The target was the archaeal signal recognition particle 19 kDa protein, or one domain of it. Its site comprised two helical stretches, from Asp38 to Ala47 and from Arg87 to Arg99, together with nearby loop residues.

Target sequence: MKDYEHHIIWLDYFNKNLSKGKGRRINKSKAVFDPSMDELVEAARLAGYEPKDVNDNARYPRRSYTRSGYIMVEKKEGINKSTVLNRIAEALLQIRSRRGK

The starting binder was an antibody Fv: VH: EVQLVQSGAEVKKPGASVKVSCKASGYNFKSSSIHWVRQAPGQGLEWIGGIYLFLDLTVYRRKFQGRVTMTADTSTSTVYMELSSLRSEDTAVYYCARLSTGGAFGVWGQGTLVTVSS VL: DVQVTQSPSSLSASVGDRVTITCRSSQSLNDGNNFSFLSWYLHKPGKAPQLLIYEVSTRASGVPDRFSGSGSGTDFTLTISSLQPEDFATYYCMQFNGFLATFGQGTKVEIK

Backbone model:
């Protein structure tokens, strides 16, 4: 119900330090090193997606060394998750460029 | 209800500085950027710059680079814009605005008239 | 830097008229790697600007349905289907490209 109305966007999707097998979901050339939850939230807004249900302490059960924050964004008609991820990734790159990194 | 409330009108001499405040309420203060837009008499709207609170980042229109400084006080939920080396052409109404989803300014302060005259 | 040009600079109209204002940007909103946003505002003397349309065509909350936006690429249009007395104002488009915002020069809609 709610999950069918939203994409779950994990912070690790954008982390250049991770392989795709370890959680990255975008091309390495579009990823950034060790993104923060604050950067993800702002990148989503700049990409046109209002973050909902922000969770910066989400972790997998029983593995305290495994940590990844996430946001939820509303699905938009005719736009798949891959397109959403690429738009957010581009916004993250712009944030890093403006911050001088 | 999201609100932005600005400080009152200012009269300044050329060469002085002015600092305008914008107090925010009704949302998580750090969750949105605050931008400044002015309108001089007989002129259109002109974007000055913005402050991104989560990122501790300011961005200014090149025209204002070196004369404008934007800061925030999270304890009072207030953003400040300081414009230095004032000229008569800086006479304008100065607005603060909150950036919303979709890259648009959805909420505006009431405006602050700054008059620069000798 | 992005330049945004509105046309016309001013117009005279009567209540009930259909009004069309155009906005042209020097940079396309979507070039495959970057997104820009386009929005429209209404501004009356002594009042704060009011958001009318965001993301080209989406009406802001509380904006009457006589206001509509359209366009793509570099060319955008605000249409007022039947002008009302409260609609005499100056209208602005704005492109938000990355972290930078650029307003058009404005279109003043005056009573004939």
């Amino acid at each position: 119900m709610k999950d069918y109305e939203h994409h779950i966007i994990w912070l690790d999707y954008f982390n250049k330090n991770l392989s795709k097998g370890k959680g990255r979901r975008i091309n390495k050339s579009k990823a950034v090193f060790d993104p923060s939850m604050d950067e993800l939230v702002e990148a989503a807004r700049l990409a046109g997606y209002e973050p909902k249900d922000v969770n910066d302490n989400a972790r997998y059960p029983r593995r305290s060394y495994t940590r990844s924050g996430y946001i939820m964004v509303e699905k938009k008609e005719g736009i798949n998750k891959s397109t959403v991820l690429n738009r957010i990734a581009e916004a993250l790159l712009q944030i890093r460029s403006r911050r001088g990194k | 209800e999201v609100q932005l409330v600005q400080s009152g009108a200012e009269v300044k001499k050329p060469g002085a500085s002015v600092k305008v405040s914008c107090k925010a309420s009704g949302y998580n203060f750090k969750s949105s950027s605050i931008h400044w837009v002015r309108q001089a008499p007989g002129q259109g709207l002109e974007w000055i710059g913005g402050i991104y609170l989560f990122l501790d980042l300011t961005v200014y229109r090149r025209k204002f680079q070196g004369r404008v400084t934007m800061t925030a006080d999270t304890s009072t939920s207030t953003v400040y814009m300081e414009l230095s080396s004032l000229r008569s052409e800086d006479t304008a109404v100065y607005y603060c605005a909150r950036l919303s989803t979709g890259g648009a300014f959805g909420v505006w302060g009431q405006g602050t008239l700054v008059t620069v005259s000798s | 830097d992005v330049q945004v040009t509105q046309s016309p600079s001013s117009l005279s109209a009567s209540v009930g008229d259909r009004v069309t204002i155009t906005c042209r940007s020097s940079q396309s909103l979507n070039d495959g790697n970057n997104f820009s946003f386009l929005s429209w505002y209404l501004h009356k003397p002594g009042k704060a600007p009011q958001l009318l349309i965001y993301e080209v065509s989406t009406r802001a909350s509380g904006v009457p349905d006589r206001f509509s936006g359209s366009g793509s690429g570099t060319d955008f249009t605000l249409t007022i289907s039947s002008l009302q007395p409260e609609d005499f104002a100056t209208y602005y488009c704005m492109q938000f490209n990355g972290f930078l915002a650029t307003f058009g020069q404005g279109t003043k809609v005056e009573i004939k």

Numbering is sequential along each chain, and residues not marked heavy-chain or light-chain belong to the target. All structures and binding changes were computed, and none was measured. Each step modified the current lead, initially the starting Fv, and only improvements were carried forward.

## Step 1: light-chain L100W

Computed against the current lead, L100W was negative for binding. Light-chain Leu100 had only grazed Arg98, and with tryptophan the complex could not be placed reliably. The larger ring may have lacked room.

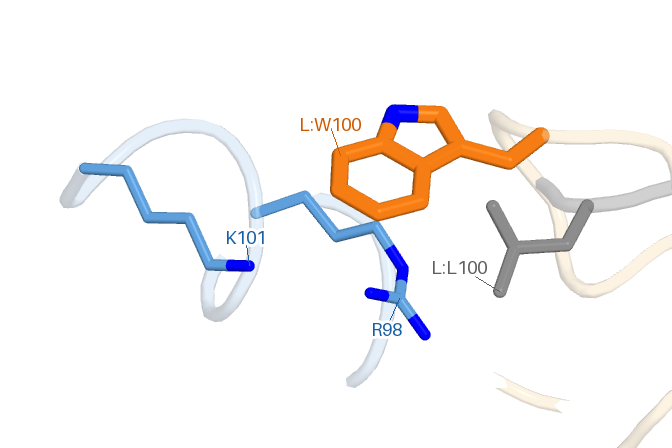
Light-chain L100W near Arg98 and Lys101, with the old side chain gray, the new one orange and target residues blue. Throughout, dashed lines are the polar contacts of just the one model drawn; some don't hold up in repeat predictions, and the text doesn't count them.

## Step 2: heavy-chain T101R

T101R seemed not to matter for predicted binding. Heavy-chain Thr101 had hydrogen-bonded to Glu50, whereas arginine found no lasting partner. Either that bond contributed little, or a new one from the light-chain Gly32 backbone to Arg87 compensated.

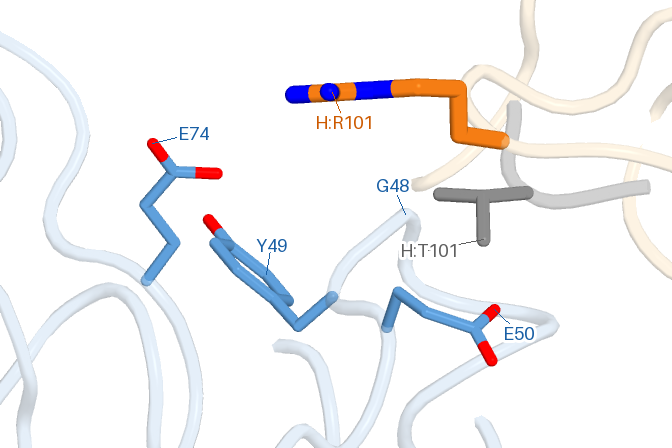
Heavy-chain T101R with Gly48, Tyr49, Glu50 and Glu74.

## Step 3: heavy-chain Y52R and L55Y

In simulations, the Y52R and L55Y variant was predicted to bind less favorably than the current lead. Heavy-chain Tyr52 had rested against Glu42, and heavy-chain Leu55 against Glu39, Glu42, Ile95 and Arg99. No dependable arrangement emerged for the variant, and neither replacement could be blamed individually.

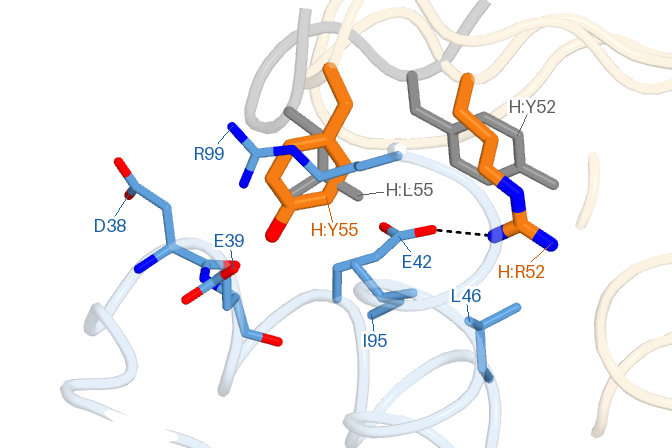
Heavy-chain Y52R and L55Y with Glu39, Glu42, Ile95 and Arg99.

## Step 4: heavy-chain S33R

With S33R, recognition of the target was predicted to improve, and the replacement was kept. Heavy-chain Ser33 had made no stable contact, while arginine reached Glu42 to form a salt bridge, the likely source of the gain. The binder also shifted: new contacts included heavy-chain Leu55 with Asp38, while heavy-chain Thr101 lost its bond to Glu50 and light-chain Glu55 its salt bridge with Lys76.

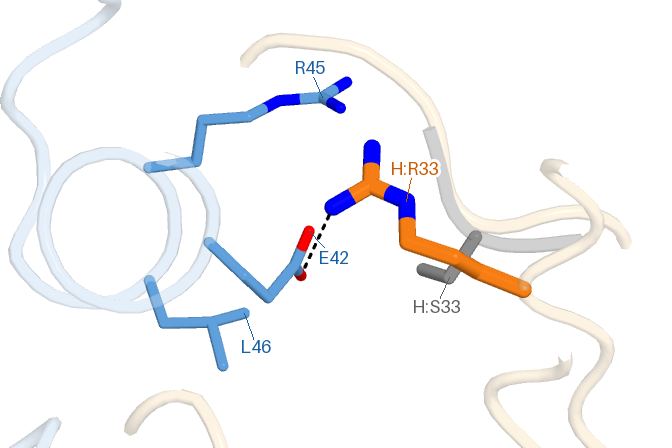
Heavy-chain S33R with Glu42, Arg45 and Leu46.

## Step 5: light-chain F99Y

The computed effect of F99Y on binding was strongly negative. Light-chain Phe99 had nestled among Leu46, Ala91, Gln94, Ile95 and Arg98, and the tyrosine variant could not be positioned with confidence. This pocket probably had no room or partner for a hydroxyl, which is costly to bury without a hydrogen bond.

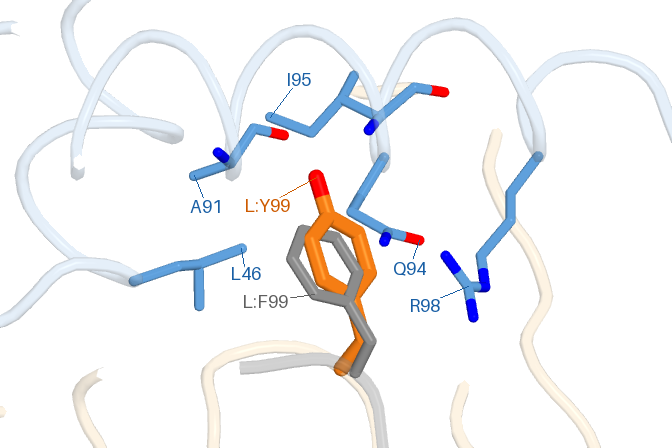
Light-chain F99Y, overlaid on the earlier pose, with Leu46, Ala91, Gln94, Ile95 and Arg98.

## Step 6: heavy-chain G103P and light-chain G98I

Together, G103P and G98I seemed to help predicted binding greatly, and both were retained. The glycines had offered almost no contact, whereas heavy-chain Pro103 lay against Leu46 and light-chain Ile98 against Ala91 and Gln94. Neighboring contacts rearranged, with heavy-chain Arg33 settling onto Glu42 and Arg45 and heavy-chain Tyr52 onto Leu46, although heavy-chain Leu55 lost some packing. Filling gaps with nonpolar atoms and stiffening the loops could both have helped, but the two contributions were not separated.

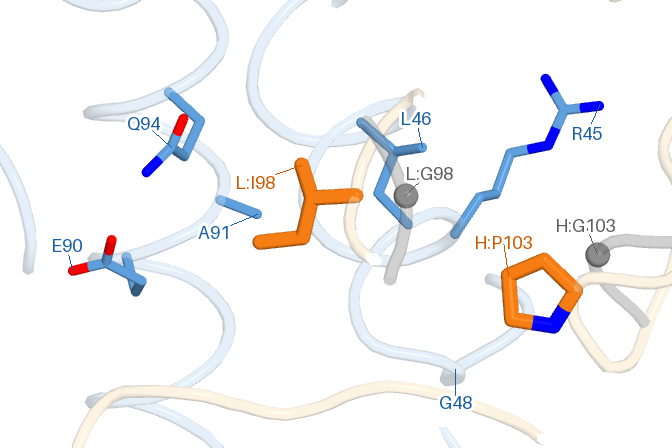
Heavy-chain G103P and light-chain G98I with Arg45, Leu46, Ala91 and Gln94.

## Step 7: heavy-chain P103Y

In the modelled complex, the P103Y variant was predicted to bind less favorably than the current lead. Where proline had touched only Leu46, tyrosine met Glu42, Arg45 and Leu46 and hydrogen-bonded to Glu42 and the Leu46 backbone. However, heavy-chain Arg33 lost its packing against Glu42 and Arg45, as did heavy-chain Tyr52 against Glu42. The ring apparently gained its contacts at its neighbors' expense.

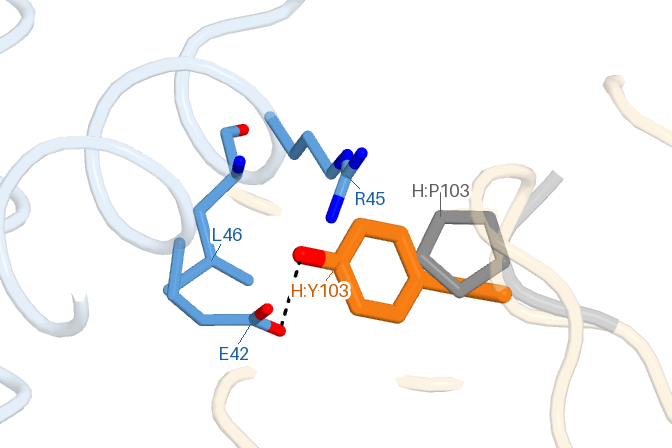
Heavy-chain P103Y, with the old binder overlaid on the new pose, near Glu42, Arg45 and Leu46.

## Step 8: heavy-chain F54L

Recognition was expected to improve with F54L, which entered the current lead. Heavy-chain Phe54 had contacted Val41; leucine kept that contact and added Asp38, which heavy-chain Leu55 also regained. The smaller side chain may have let the loop sit closer to the helix.

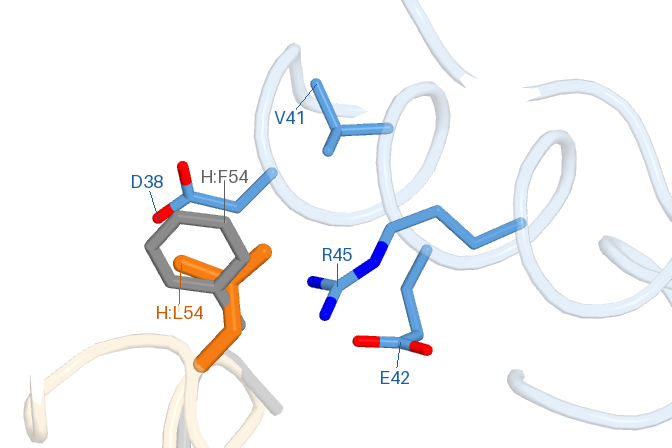
Heavy-chain F54L with Asp38, Val41, Glu42 and Arg45.

## Step 9: light-chain I98L

Computed against the current lead, I98L was flat for binding. Light-chain Ile98 by then contacted Gln94, and leucine contacted Ala91 instead. The isomers appeared to fill this space comparably, and isoleucine stayed.

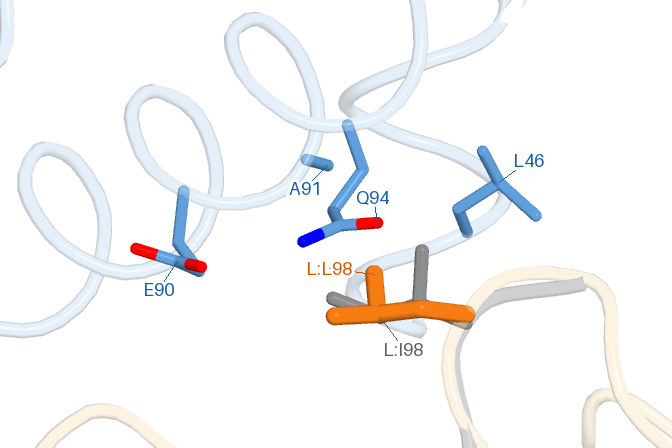
Light-chain I98L with Leu46, Glu90, Ala91 and Gln94.

## Step 10: heavy-chain L55D

L55D seemed to hurt predicted binding severely. Heavy-chain Leu55 had lain against Asp38, Glu39, Glu42 and Ile95, its backbone bonded to Arg99, whereas the variant yielded no trustworthy complex. Aspartate presumably both removed nonpolar packing and brought a negative charge into an acidic cluster.

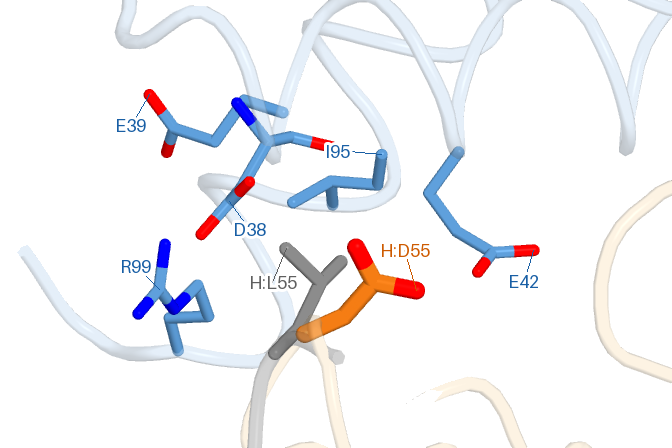
Heavy-chain L55D, overlaid on the earlier pose, with Asp38, Glu39, Glu42, Ile95 and Arg99.

## Step 11: light-chain D31N

In simulations, the D31N variant was predicted to bind about as favorably as the current lead. Neither residue engaged the target steadily, which probably explained why removing the charge mattered so little.

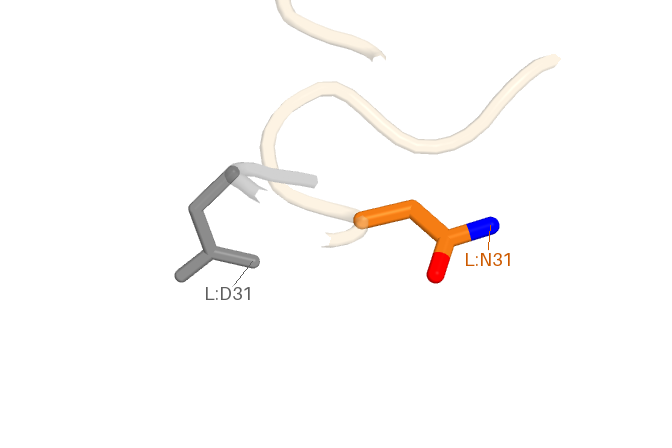
Light-chain D31N, with the old binder overlaid on the new pose and no target residue near enough to draw.

## Step 12: heavy-chain R33D and light-chain F37M

With R33D and F37M, recognition was predicted to deteriorate. Heavy-chain Asp33 replaced the salt bridge to Glu42 with a like charge beside it. Light-chain Phe37 had covered Ala47 and Gly48, while methionine merely brushed Gly48. Charge repulsion and lost packing were both plausible causes.

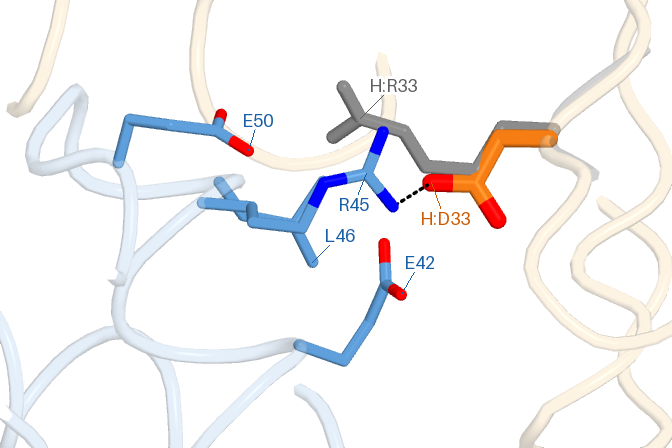
Heavy-chain R33D with Glu42, Arg45, Leu46 and Glu50.

## Step 13: heavy-chain R33H and light-chain F35L

The computed effect of R33H with F35L was negative for binding. Heavy-chain His33 still touched Glu42 and Arg45 but offered Glu42 a hydrogen bond in place of the salt bridge, and heavy-chain Tyr52 lost its packing. Light-chain Leu35 kept the phenylalanine's contacts with Ala47, Arg87 and Glu90 and added Ala91. The largely uncharged histidine was thus the likelier cause, though it was not tested alone.

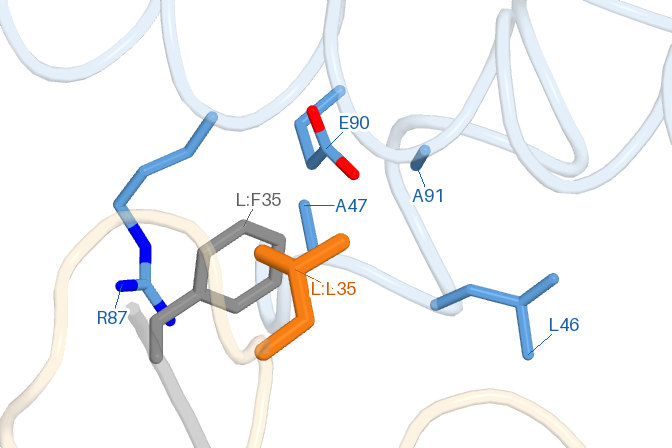
Light-chain F35L with Leu46, Ala47, Arg87, Glu90 and Ala91.

## Step 14: heavy-chain S31R

S31R seemed to make no difference to predicted binding. Both residues hydrogen-bonded to Arg45 through the binder's backbone, so the side chain probably mattered little.

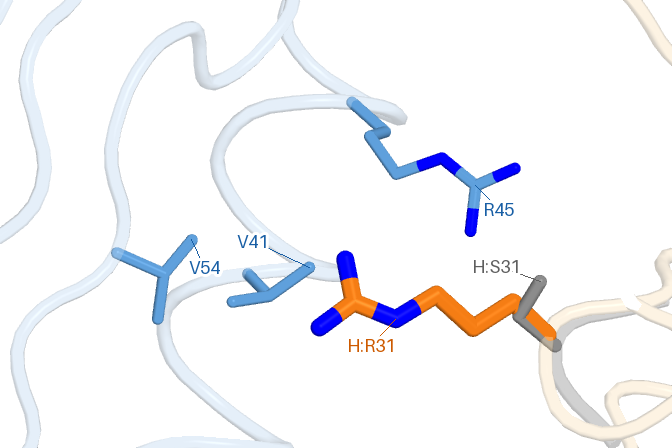
Heavy-chain S31R with Val41, Arg45 and Val54.

## Step 15: light-chain F35I

In the modelled complex, the F35I variant was expected to bind about as favorably as the current lead. Isoleucine preserved the contacts with Ala47, Arg87 and Glu90 and added Ala91, as leucine had. An aromatic ring appeared unnecessary here, which further implicated the histidine in step 13.

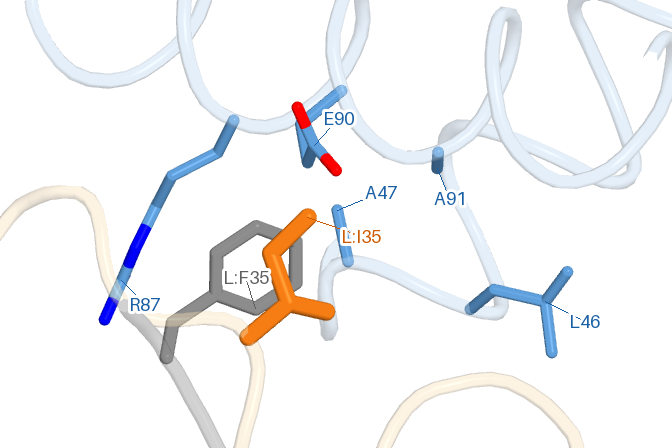
Light-chain F35I with Leu46, Ala47, Arg87, Glu90 and Ala91.

## The resulting design

The best design combined heavy-chain S33R, F54L and G103P with light-chain G98I. It was predicted to bind far better than the start, through a confidently modelled interface.

Its sequence was: VH: EVQLVQSGAEVKKPGASVKVSCKASGYNFKSSRIHWVRQAPGQGLEWIGGIYLLLDLTVYRRKFQGRVTMTADTSTSTVYMELSSLRSEDTAVYYCARLSTGPAFGVWGQGTLVTVSS VL: DVQVTQSPSSLSASVGDRVTITCRSSQSLNDGNNFSFLSWYLHKPGKAPQLLIYEVSTRASGVPDRFSGSGSGTDFTLTISSLQPEDFATYYCMQFNIFLATFGQGTKVEIK

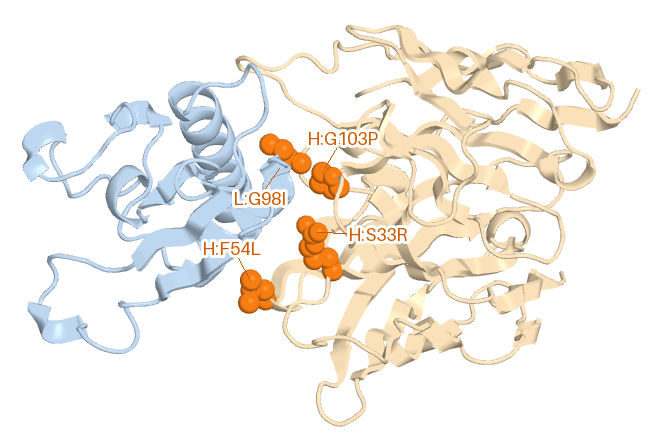
The whole complex, with the target pale blue, the binder pale orange and side chains differing from the start as orange spheres.

Along the acidic helix, the predictions favored arginine at heavy-chain 33 to pair with Glu42, and leucines at heavy-chain 54 and 55 to pack around Asp38. Around Leu46 and the second helix, they favored nonpolar side chains: phenylalanine at light-chain 99, and proline at heavy-chain 103 together with isoleucine or leucine at light-chain 98. Heavy-chain Tyr52, Leu57 and Val59 and light-chain Phe37 and Phe96 extended the packing, light-chain 35 accepted phenylalanine or isoleucine, and light-chain Glu55 again paired with Lys76.

The predictions disfavored acidic residues facing Asp38, Glu39 and Glu42, a hydroxyl at light-chain 99, and bulky rings at light-chain 100 or heavy-chain 103. Arginine without a side-chain partner, at heavy-chain 31 or 101, brought no computed benefit.